# Side-chain replacements in a nanobody against HPr

The target is the phosphocarrier protein HPr.

Target sequence: MASKTITMTNPTGLHTRPGGVFVAKAKEFESKVEVENEGKKVNGKSLLKLLSIGIKNGSEVTVHAEGPDADQAVEVLGELLATIRD

Starting nanobody, numbered sequentially along the chain: QVQLVESGGGMVQPGGSLRLSCAASGFIDLDDLMSWVRRAPGKGPEWVSDIFDEVNLIWYADSVKGRFTISRDNAKNTLYLQMNSLKPEDTALYYCARTEEDGEEEFIHWGQGTQVTVSS

Predicted starting complex, target first:
């Protein structure tokens, strides 16, 4: 189990387009990926679940991964969330 | 199963207004993700607005923010796009889209589109 916490800086938060970019990248990893916001943890490879946890500008978001590429997954996906823009 | 039928397009002068409608058939849950997507001549699709009622998500592209308003009427099972202060750049085929999932697979249901033409 690996994890990384970041601050969401996209002014509009996480919505359909950047959410889709994140999900597509997450699906490239073999590991199970979960995303946590405000105590809600959801499948990070599901667009609708990811959008349902209300990630906004300034949210403290944790990426969790478990599997053979977990360390790489949390680093790559955490940085993606921290830097993603519309 | 799910059908989306857009209407309300037409020709308007710059500065004009139009209200697009998307009539949806089948069951529509409040947690469904709905979008307006436009395709201008010679361009790829551009998402212009999203609505996802479950988390009070409403989003607009910067190019339309302040001019377009997305809304729903659940009693009529209809999605709307109010378009004000229209510009020639808004000329496009406008699609209503509904995103749903089965497991980790996303499915987008598209309407046929309604044409908006803004010309002087």
């Amino acid at each position: 189990m690996a994890s990384k916490t970041i601050t969401m800086t996209n002014p509009t938060g996480l919505h359909t387009r950047p959410g889709g970019v994140f999900v597509a990248k997450a699906k490239e990893f073999e590991s199970k990926v979960e995303v946590e916001n405000e105590g809600k943890k959801v499948n990070g490879k599901s667009l609708l679940k990811l959008l349902s946890i209300g990630i906004k500008n300034g949210s403290e978001v944790t990426v969790h991964a478990e599997g053979p590429d977990a360390d790489q997954a949390v680093e790559v996906l955490g940085e993606l969330l921290a830097t993603i823009r519309d | 199963q799910v059908q989306l039928v857009e209407s309300g397009g037409g020709m308007v002068q710059p500065g004009g207004s139009l209200r697009l409608s998307c009539a949806a058939s089948g069951f529509i849950d409040l947690d469904d993700l709905m979008s307006w997507v436009r395709r201008a001549p010679g361009k790829g699709p551009e998402w212009v607005s999203d609505i996802f009622d479950e988390v009070n998500l409403i989003w607009y592209a910067d190019s339309v923010k302040g001019r377009f308003t997305i809304s729903r009427d659940n009693a009529k099972n209809t999605l709307y796009l109010q378009m004000n202060s229209l510009k020639p750049e808004d000329t496009a085929l406008y699609y209503c889209a509904r995103t749903e999932e089965d497991g980790e697979e996303e499915f987008i249901h598209w309407g046929q589109g309604t044409q908006v033409t803004v010309s002087s």

All structures and binding changes here are computed predictions, and none has been checked by measurement.

## Trial 1: L33E/W59H

In the starting nanobody, CDR1 residue L33 lies against target T16 and L48, while W59 in CDR2 touches target T12 and H15 and hydrogen-bonds to H15 and D86. With L33E/W59H present, the binder's hold is predicted to loosen sharply. No reliable pose emerges. Burying a charge and shrinking the ring could each contribute, and the starting design remains the incumbent.

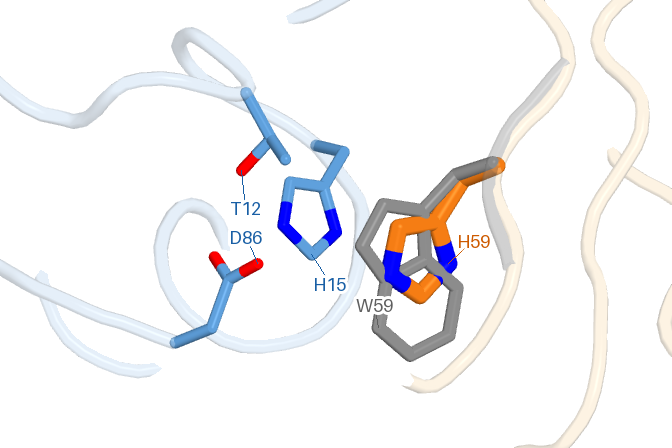
W59H overlaid on the earlier pose, with the old side chain gray, the new one orange and target T12, H15 and D86 blue. Throughout, dashed lines are the polar contacts of just the one model drawn; the text follows the consensus of the predictions, so the two can differ.

## Trial 2: E100I/E101Q

In CDR3, E100 only grazes target L48, whereas E101 hydrogen-bonds to target S46 and the backbone of L47 and L48. Introducing E100I/E101Q impairs predicted binding. Q101 keeps the S46 bond and touches L48 but loses both backbone bonds, probably because a carboxylate suits the exposed amides at this helix start better.

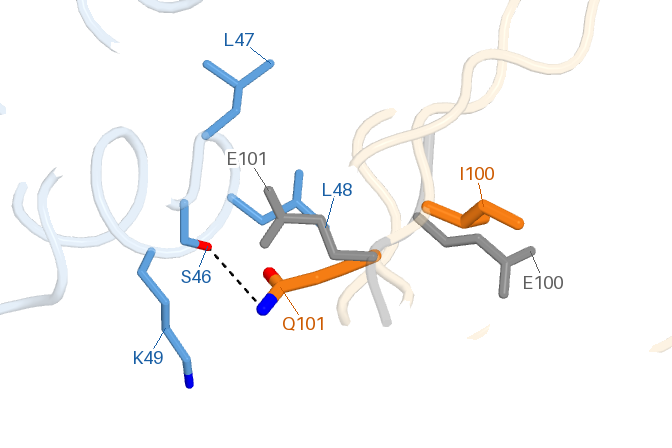
E100I/E101Q beside target S46, L47, L48 and K49.

## Trial 3: E101I

E101I alone replaces the glutamate bonded to target S46, L47 and L48. Against the incumbent, the variant loses heavily on predicted affinity. It cannot be placed with confidence, but an isoleucine side chain accepts no hydrogen bonds, which likely explains the loss.

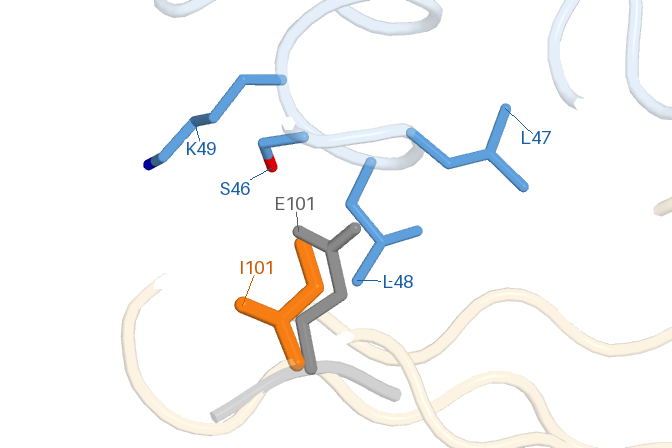
E101I near target S46 through K49.

## Trial 4: E101Q/E104Y

E101Q returns with a replacement of binder E104, which lies against target K45 and hydrogen-bonds to N43 and, through its own backbone, K27. The pair renders the modelled binder far less sticky. Its pose is uncertain. The drop exceeds that of trial 2, suggesting a cost from E104Y, though that replacement is not tested alone.

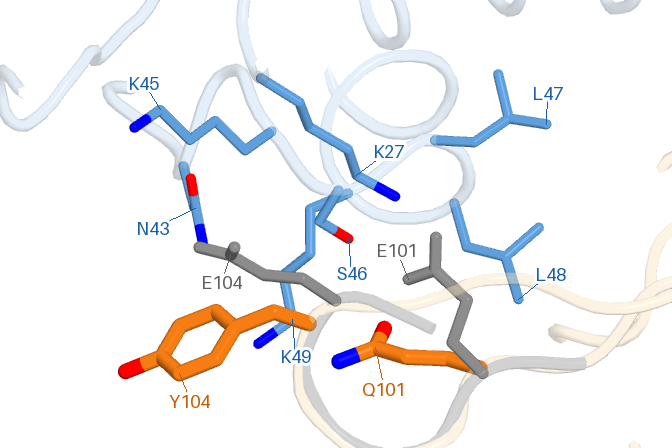
E101Q/E104Y overlaid on the earlier pose, with target K27, N43 and K45 through K49.

## Trial 5: E106Y

CDR3 residue E106 forms a salt bridge with target K27, touches L47 and hydrogen-bonds to its backbone. With E106Y, the binder is predicted to grip far better, and this becomes the incumbent.

Y106 gives up both polar interactions but still rests on L47, so the site probably prefers a less polar partner. Elsewhere, binder W47 gains contact with target T12 and H15, while binder W59 loses its T12 contact and H15 bond.

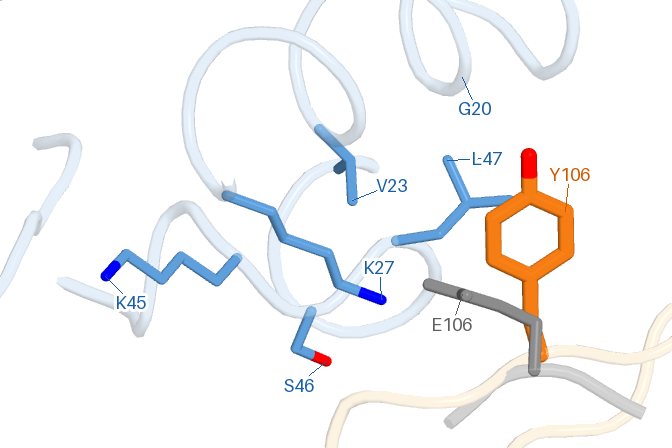
E106Y among target G20, V23, K27 and L47.

## Trial 6: I28T/T99I

I28 in CDR1 makes no lasting target contact, and T99 in CDR3 leans on target L48. With I28T/T99I in place, the binder is expected to bind better, and both replacements carry forward. T28 also lacks steady contact, I99 only brushes target T16, L47 and L48, and binder D50 gains packing against T16. These contacts do not clearly explain the gain.

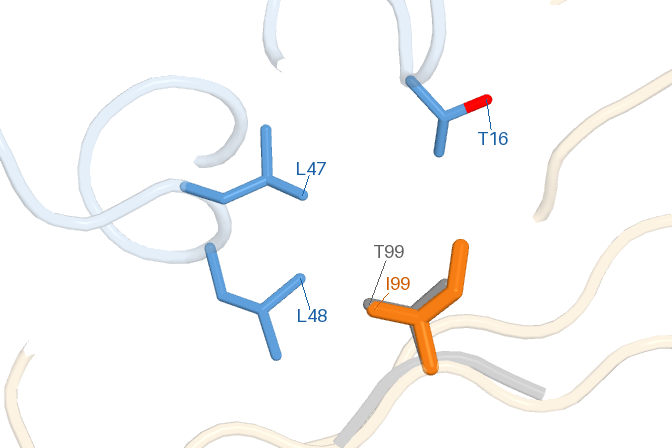
T99I near target T16, L47 and L48.

## Trial 7: D50L/L57F

In CDR2, D50 hydrogen-bonds to the side chain and backbone of target T16, and L57 covers target S52 and G54. With D50L/L57F present, the predicted hold loosens greatly. There is no dependable pose. Leucine cannot reproduce the T16 bonds, a likely cost, although the larger F57 may share the blame.

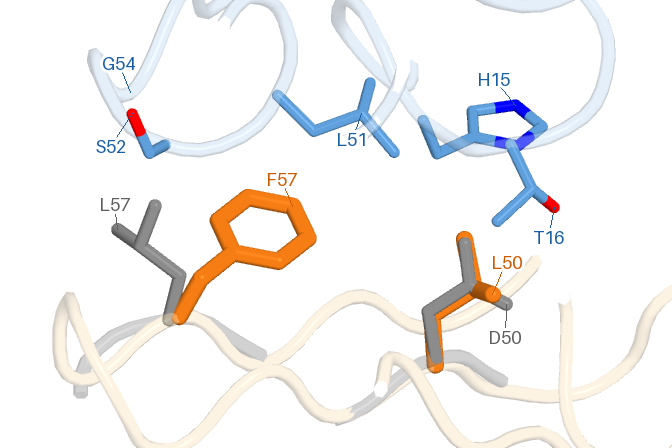
D50L/L57F overlaid on the earlier pose, with target H15, T16, S52 and G54.

## Trial 8: F52T/L57Y

CDR2 residue F52 spans target L48, L51 and S52, near the contacts of binder L57 with S52 and G54. Introducing F52T/L57Y impairs computed binding. Y57 adds a hydrogen bond to target K40 and contact with I53, but T52 hardly reaches L51. The lost hydrophobic cover probably outweighs those additions.

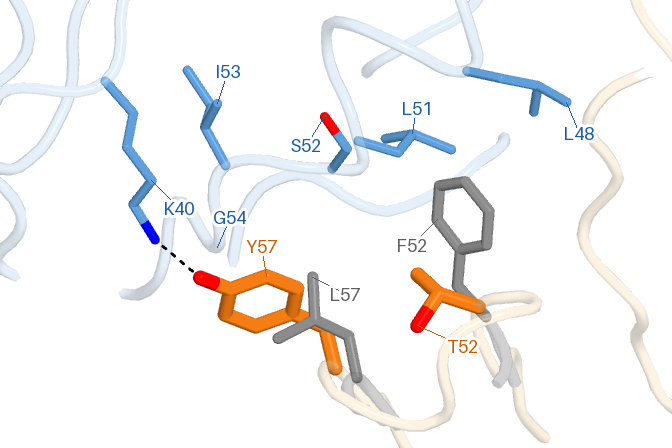
F52T/L57Y with target K40, L48 and L51 through G54.

## Trial 9: F52L

F52L puts an aliphatic side chain where the ring meets target L48, L51 and S52. The variant roughly ties on predicted affinity, so the incumbent stays. L52 keeps the L51 and S52 contacts, and binder W59 also reaches L51. A sizeable nonpolar group seems sufficient here.

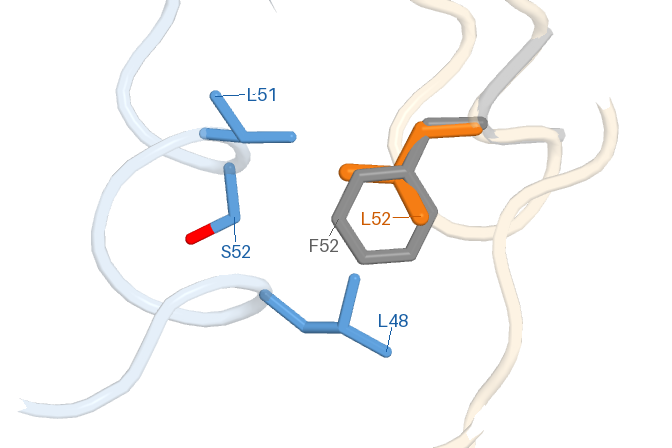
F52L against target L48, L51 and S52.

## Trial 10: I99V

I99V shortens a side chain that skims target T16, L47 and L48. It leaves the modelled binder about as sticky as before and is not kept. V99 skims the same residues, while binder L33 and D50 lose packing against T16. The extra carbon of isoleucine apparently matters little.

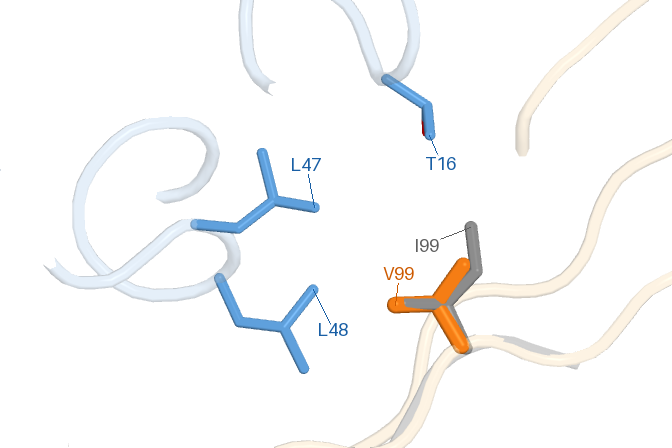
I99V beside target T16, L47 and L48.

## Trial 11: D31Y/L33V

In CDR1, D31 grazes target L48 and K49, and L33 contacts target T16 and L48. With D31Y/L33V, the binder is predicted to grip better, giving a new incumbent.

Y31 settles against L48, V33 retains both of its predecessor's partners, and framework W47 picks up target R17. Covering a leucine with an aromatic ring is a plausible benefit, but neither replacement is isolated.

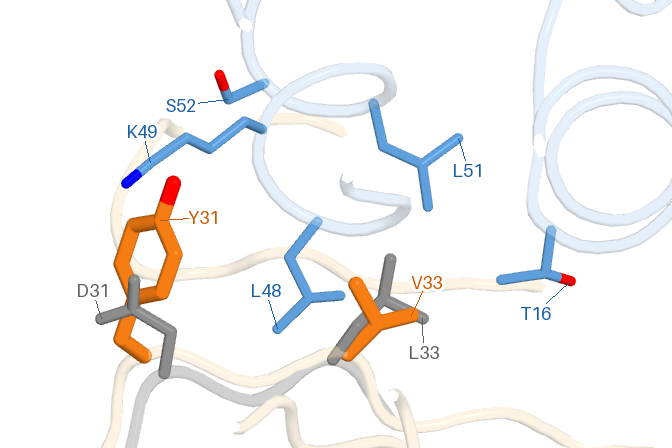
D31Y/L33V with target T16, L48, K49, L51 and S52.

## Trial 12: Y106I

Binder Y106 rests on target L47. With Y106I in place, binding is expected to stay about the same, and the incumbent keeps its tyrosine. I106 also meets L47, although binder E105 loses a salt bridge to target K27. This suggests that nonpolar contact matters more at 106 than the ring or hydroxyl.

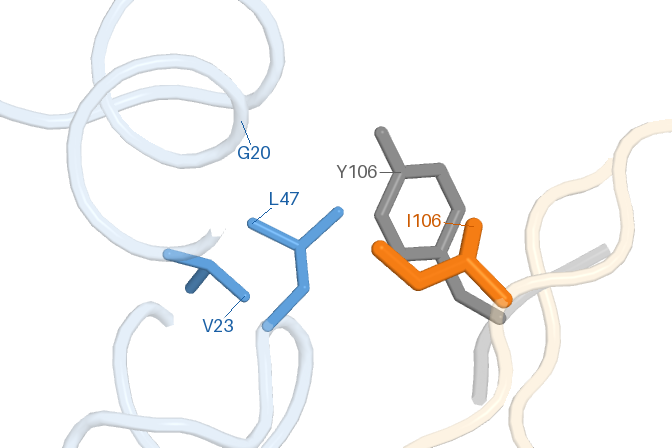
Y106I near target G20, V23 and L47.

## Trial 13: Y31N/L57K

Binder Y31 covers target L48, and binder L57 meets target S52 and G54. With Y31N/L57K present, the computed hold weakens markedly. N31 scarcely reaches L48, while K57 touches S52 and bonds to its backbone but leaves G54. One new hydrogen bond probably cannot repay the nonpolar contact lost at two sites.

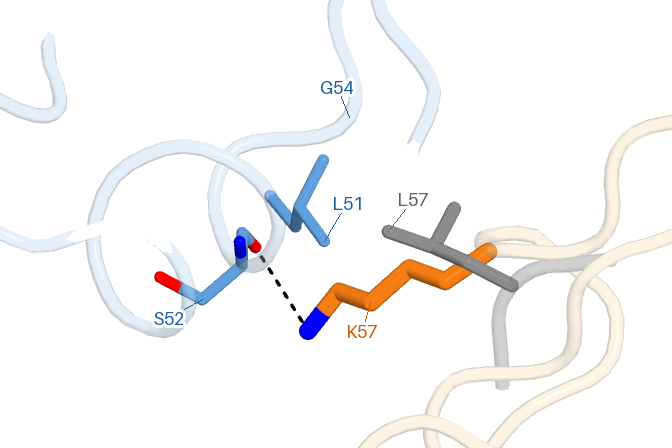
L57K beside target L51, S52 and G54.

## Trial 14: F52I/E101Y

Binder F52 sits on target L48, L51 and S52, while binder E101 bonds to the helix start at target S46 to L48. Introducing F52I/E101Y severely impairs predicted binding. No trustworthy pose results. Since position 52 tolerates leucine and every replacement at 101 has accompanied a loss, the missing carboxylate is the likelier cause.

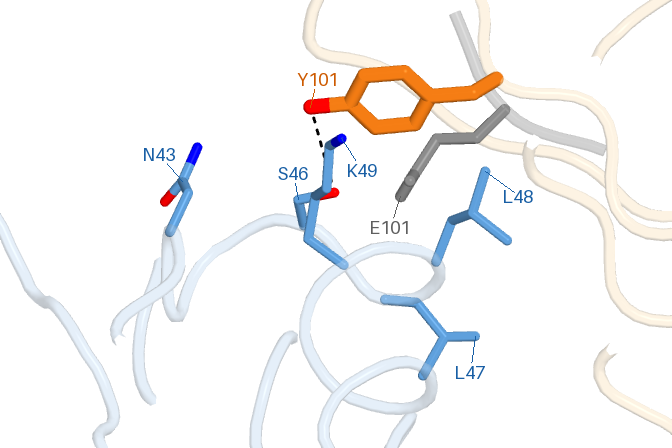
E101Y with target N43 and S46 through K49.

## Trial 15: Y31F/S35Y

In CDR1, Y31 contacts target L48, and the small S35 just reaches target T16. Against the incumbent, Y31F/S35Y loses badly on predicted affinity. F31 touches target L48 and S52, and Y35 presses on T16, but binder V33 and D50 lose their packing there. The bulk at 35 may crowd them away, though the hydroxyl lost at 31 could also count.

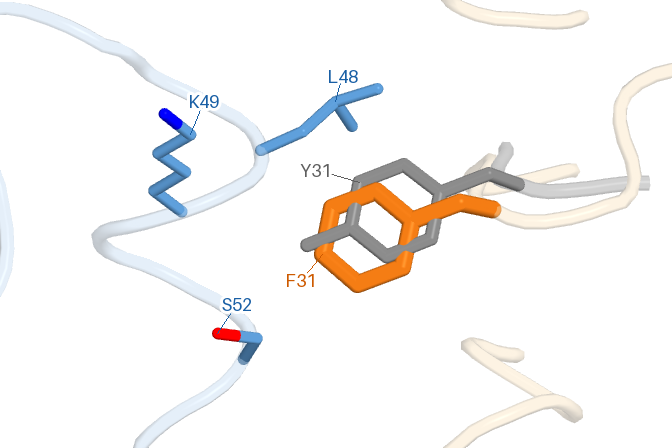
Y31F near target L48, K49 and S52.

## Trial 16: Y31Q/D50Y

Y31Q/D50Y replaces both the ring on target L48 and the aspartate bonded to target T16. It makes the modelled binder much less sticky. Q31 only brushes L48, and Y50 lies against target H15 and L51 without the T16 bonds. As in trial 7, bulk seems a poor substitute for that polar anchor.

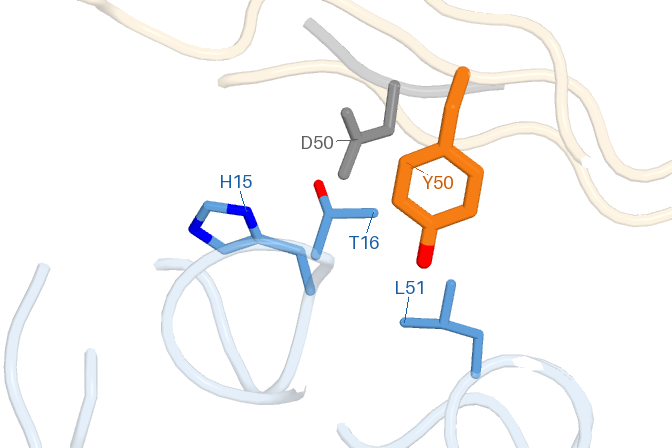
D50Y among target H15, T16 and L51.

## Trial 17: V33K/I99L

Binder V33 contacts target T16 and L48, and binder I99 also meets T16 in this incumbent. With V33K/I99L, the predicted grip is far worse. K33 bonds to T16 and touches target L51, while L99 shifts to target L47 and L48. Binder Y31 loses L48, and D50 loses its bond to the T16 backbone. A long, charged residue at 33 probably disturbs its neighbours.

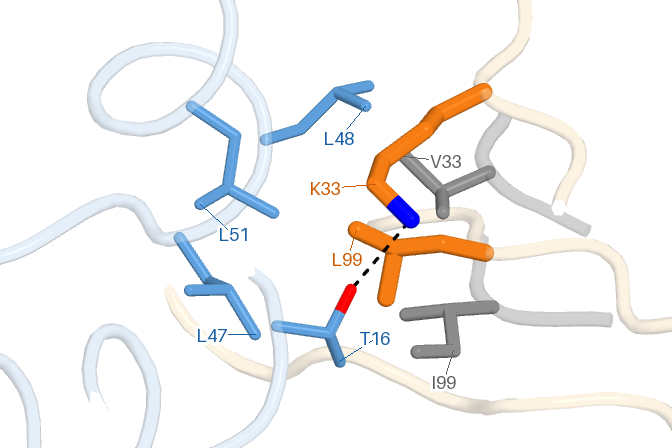
V33K/I99L with target T16, L47, L48 and L51.

## Trial 18: F52L/G103D

Binder F52 covers target L48, L51 and S52, and G103 in CDR3 grazes target S46. With F52L/G103D in place, the binder is expected to bind worse. L52 now retains only S52, and D103 still hardly meets S46. F52L was neutral in an earlier incumbent, so suspicion falls on G103D, which may restrict an already acidic loop while adding charge.

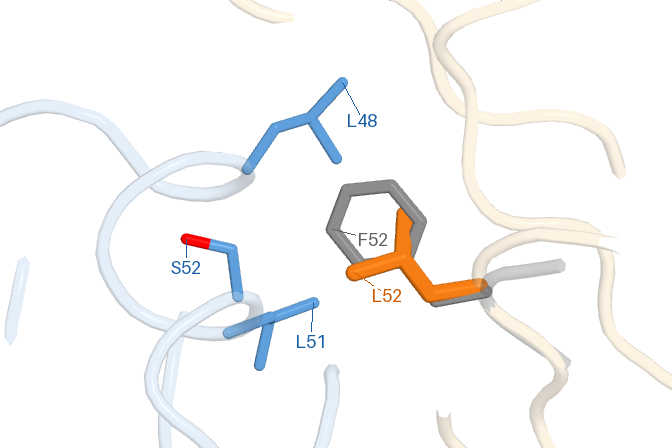
F52L beside target L48, L51 and S52.

## Trial 19: Y31G/I99L

Binder Y31 lies on target L48, and binder I99 on target T16. With Y31G/I99L present, the predicted hold loosens. G31 makes no lasting contact, while L99 moves to target L47 and L48. Binder D32 also reaches L48, perhaps partly making up for the missing ring.

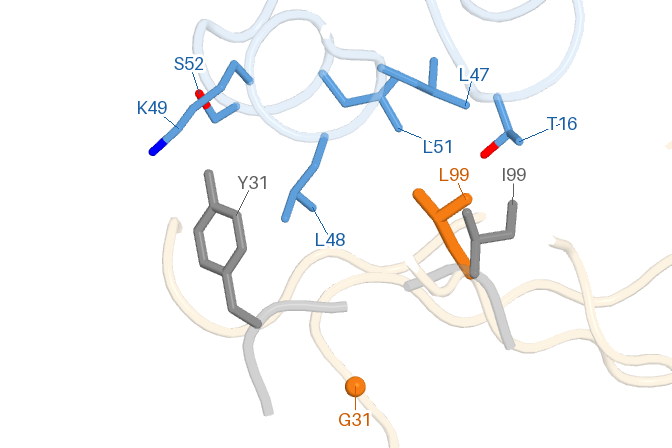
Y31G/I99L with target T16, L47, L48 and L51.

## The final design and what HPr wants

The best design carries I28T/D31Y/L33V/T99I/E106Y. It has a confidently modelled interface and is predicted to bind far better than the start.

Final sequence: QVQLVESGGGMVQPGGSLRLSCAASGFTDLYDVMSWVRRAPGKGPEWVSDIFDEVNLIWYADSVKGRFTISRDNAKNTLYLQMNSLKPEDTALYYCARIEEDGEEYFIHWGQGTQVTVSS

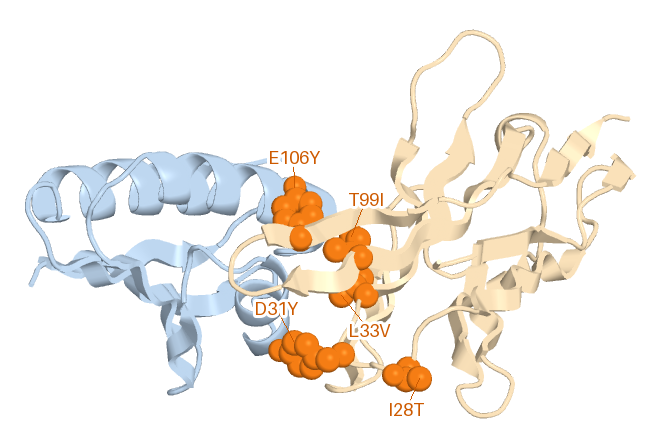
The final complex, with HPr pale blue, the nanobody pale orange and the side chains that differ from the start as orange spheres.

The predictions favor two carboxylate anchors on the binder: E101 at target S46 and the L47 and L48 backbone, and D50 at target T16. The evidence is firmer for E101, since D50 is only ever replaced alongside another residue.

Around these anchors, they favor nonpolar cover for the target's leucines. That means tyrosine or isoleucine at binder position 106 against L47, probably an aromatic ring at 31 and a compact hydrophobe at 33 against L48, and phenylalanine or leucine at 52 against L51. Isoleucine and valine serve about equally at 99. Binder W47 and W59 flank target H15, binder L57 covers target S52 and G54, and binder E104 and E105 supply polar contacts to target N43 and K27.

The predictions argue against removing either anchor and, from paired replacements, against charge at 33 or 57, bulk at 35, aspartate at 103, and small or polar residues at 31 and 52. They do not favor adding a hydrogen bond at the expense of the existing hydrophobic packing.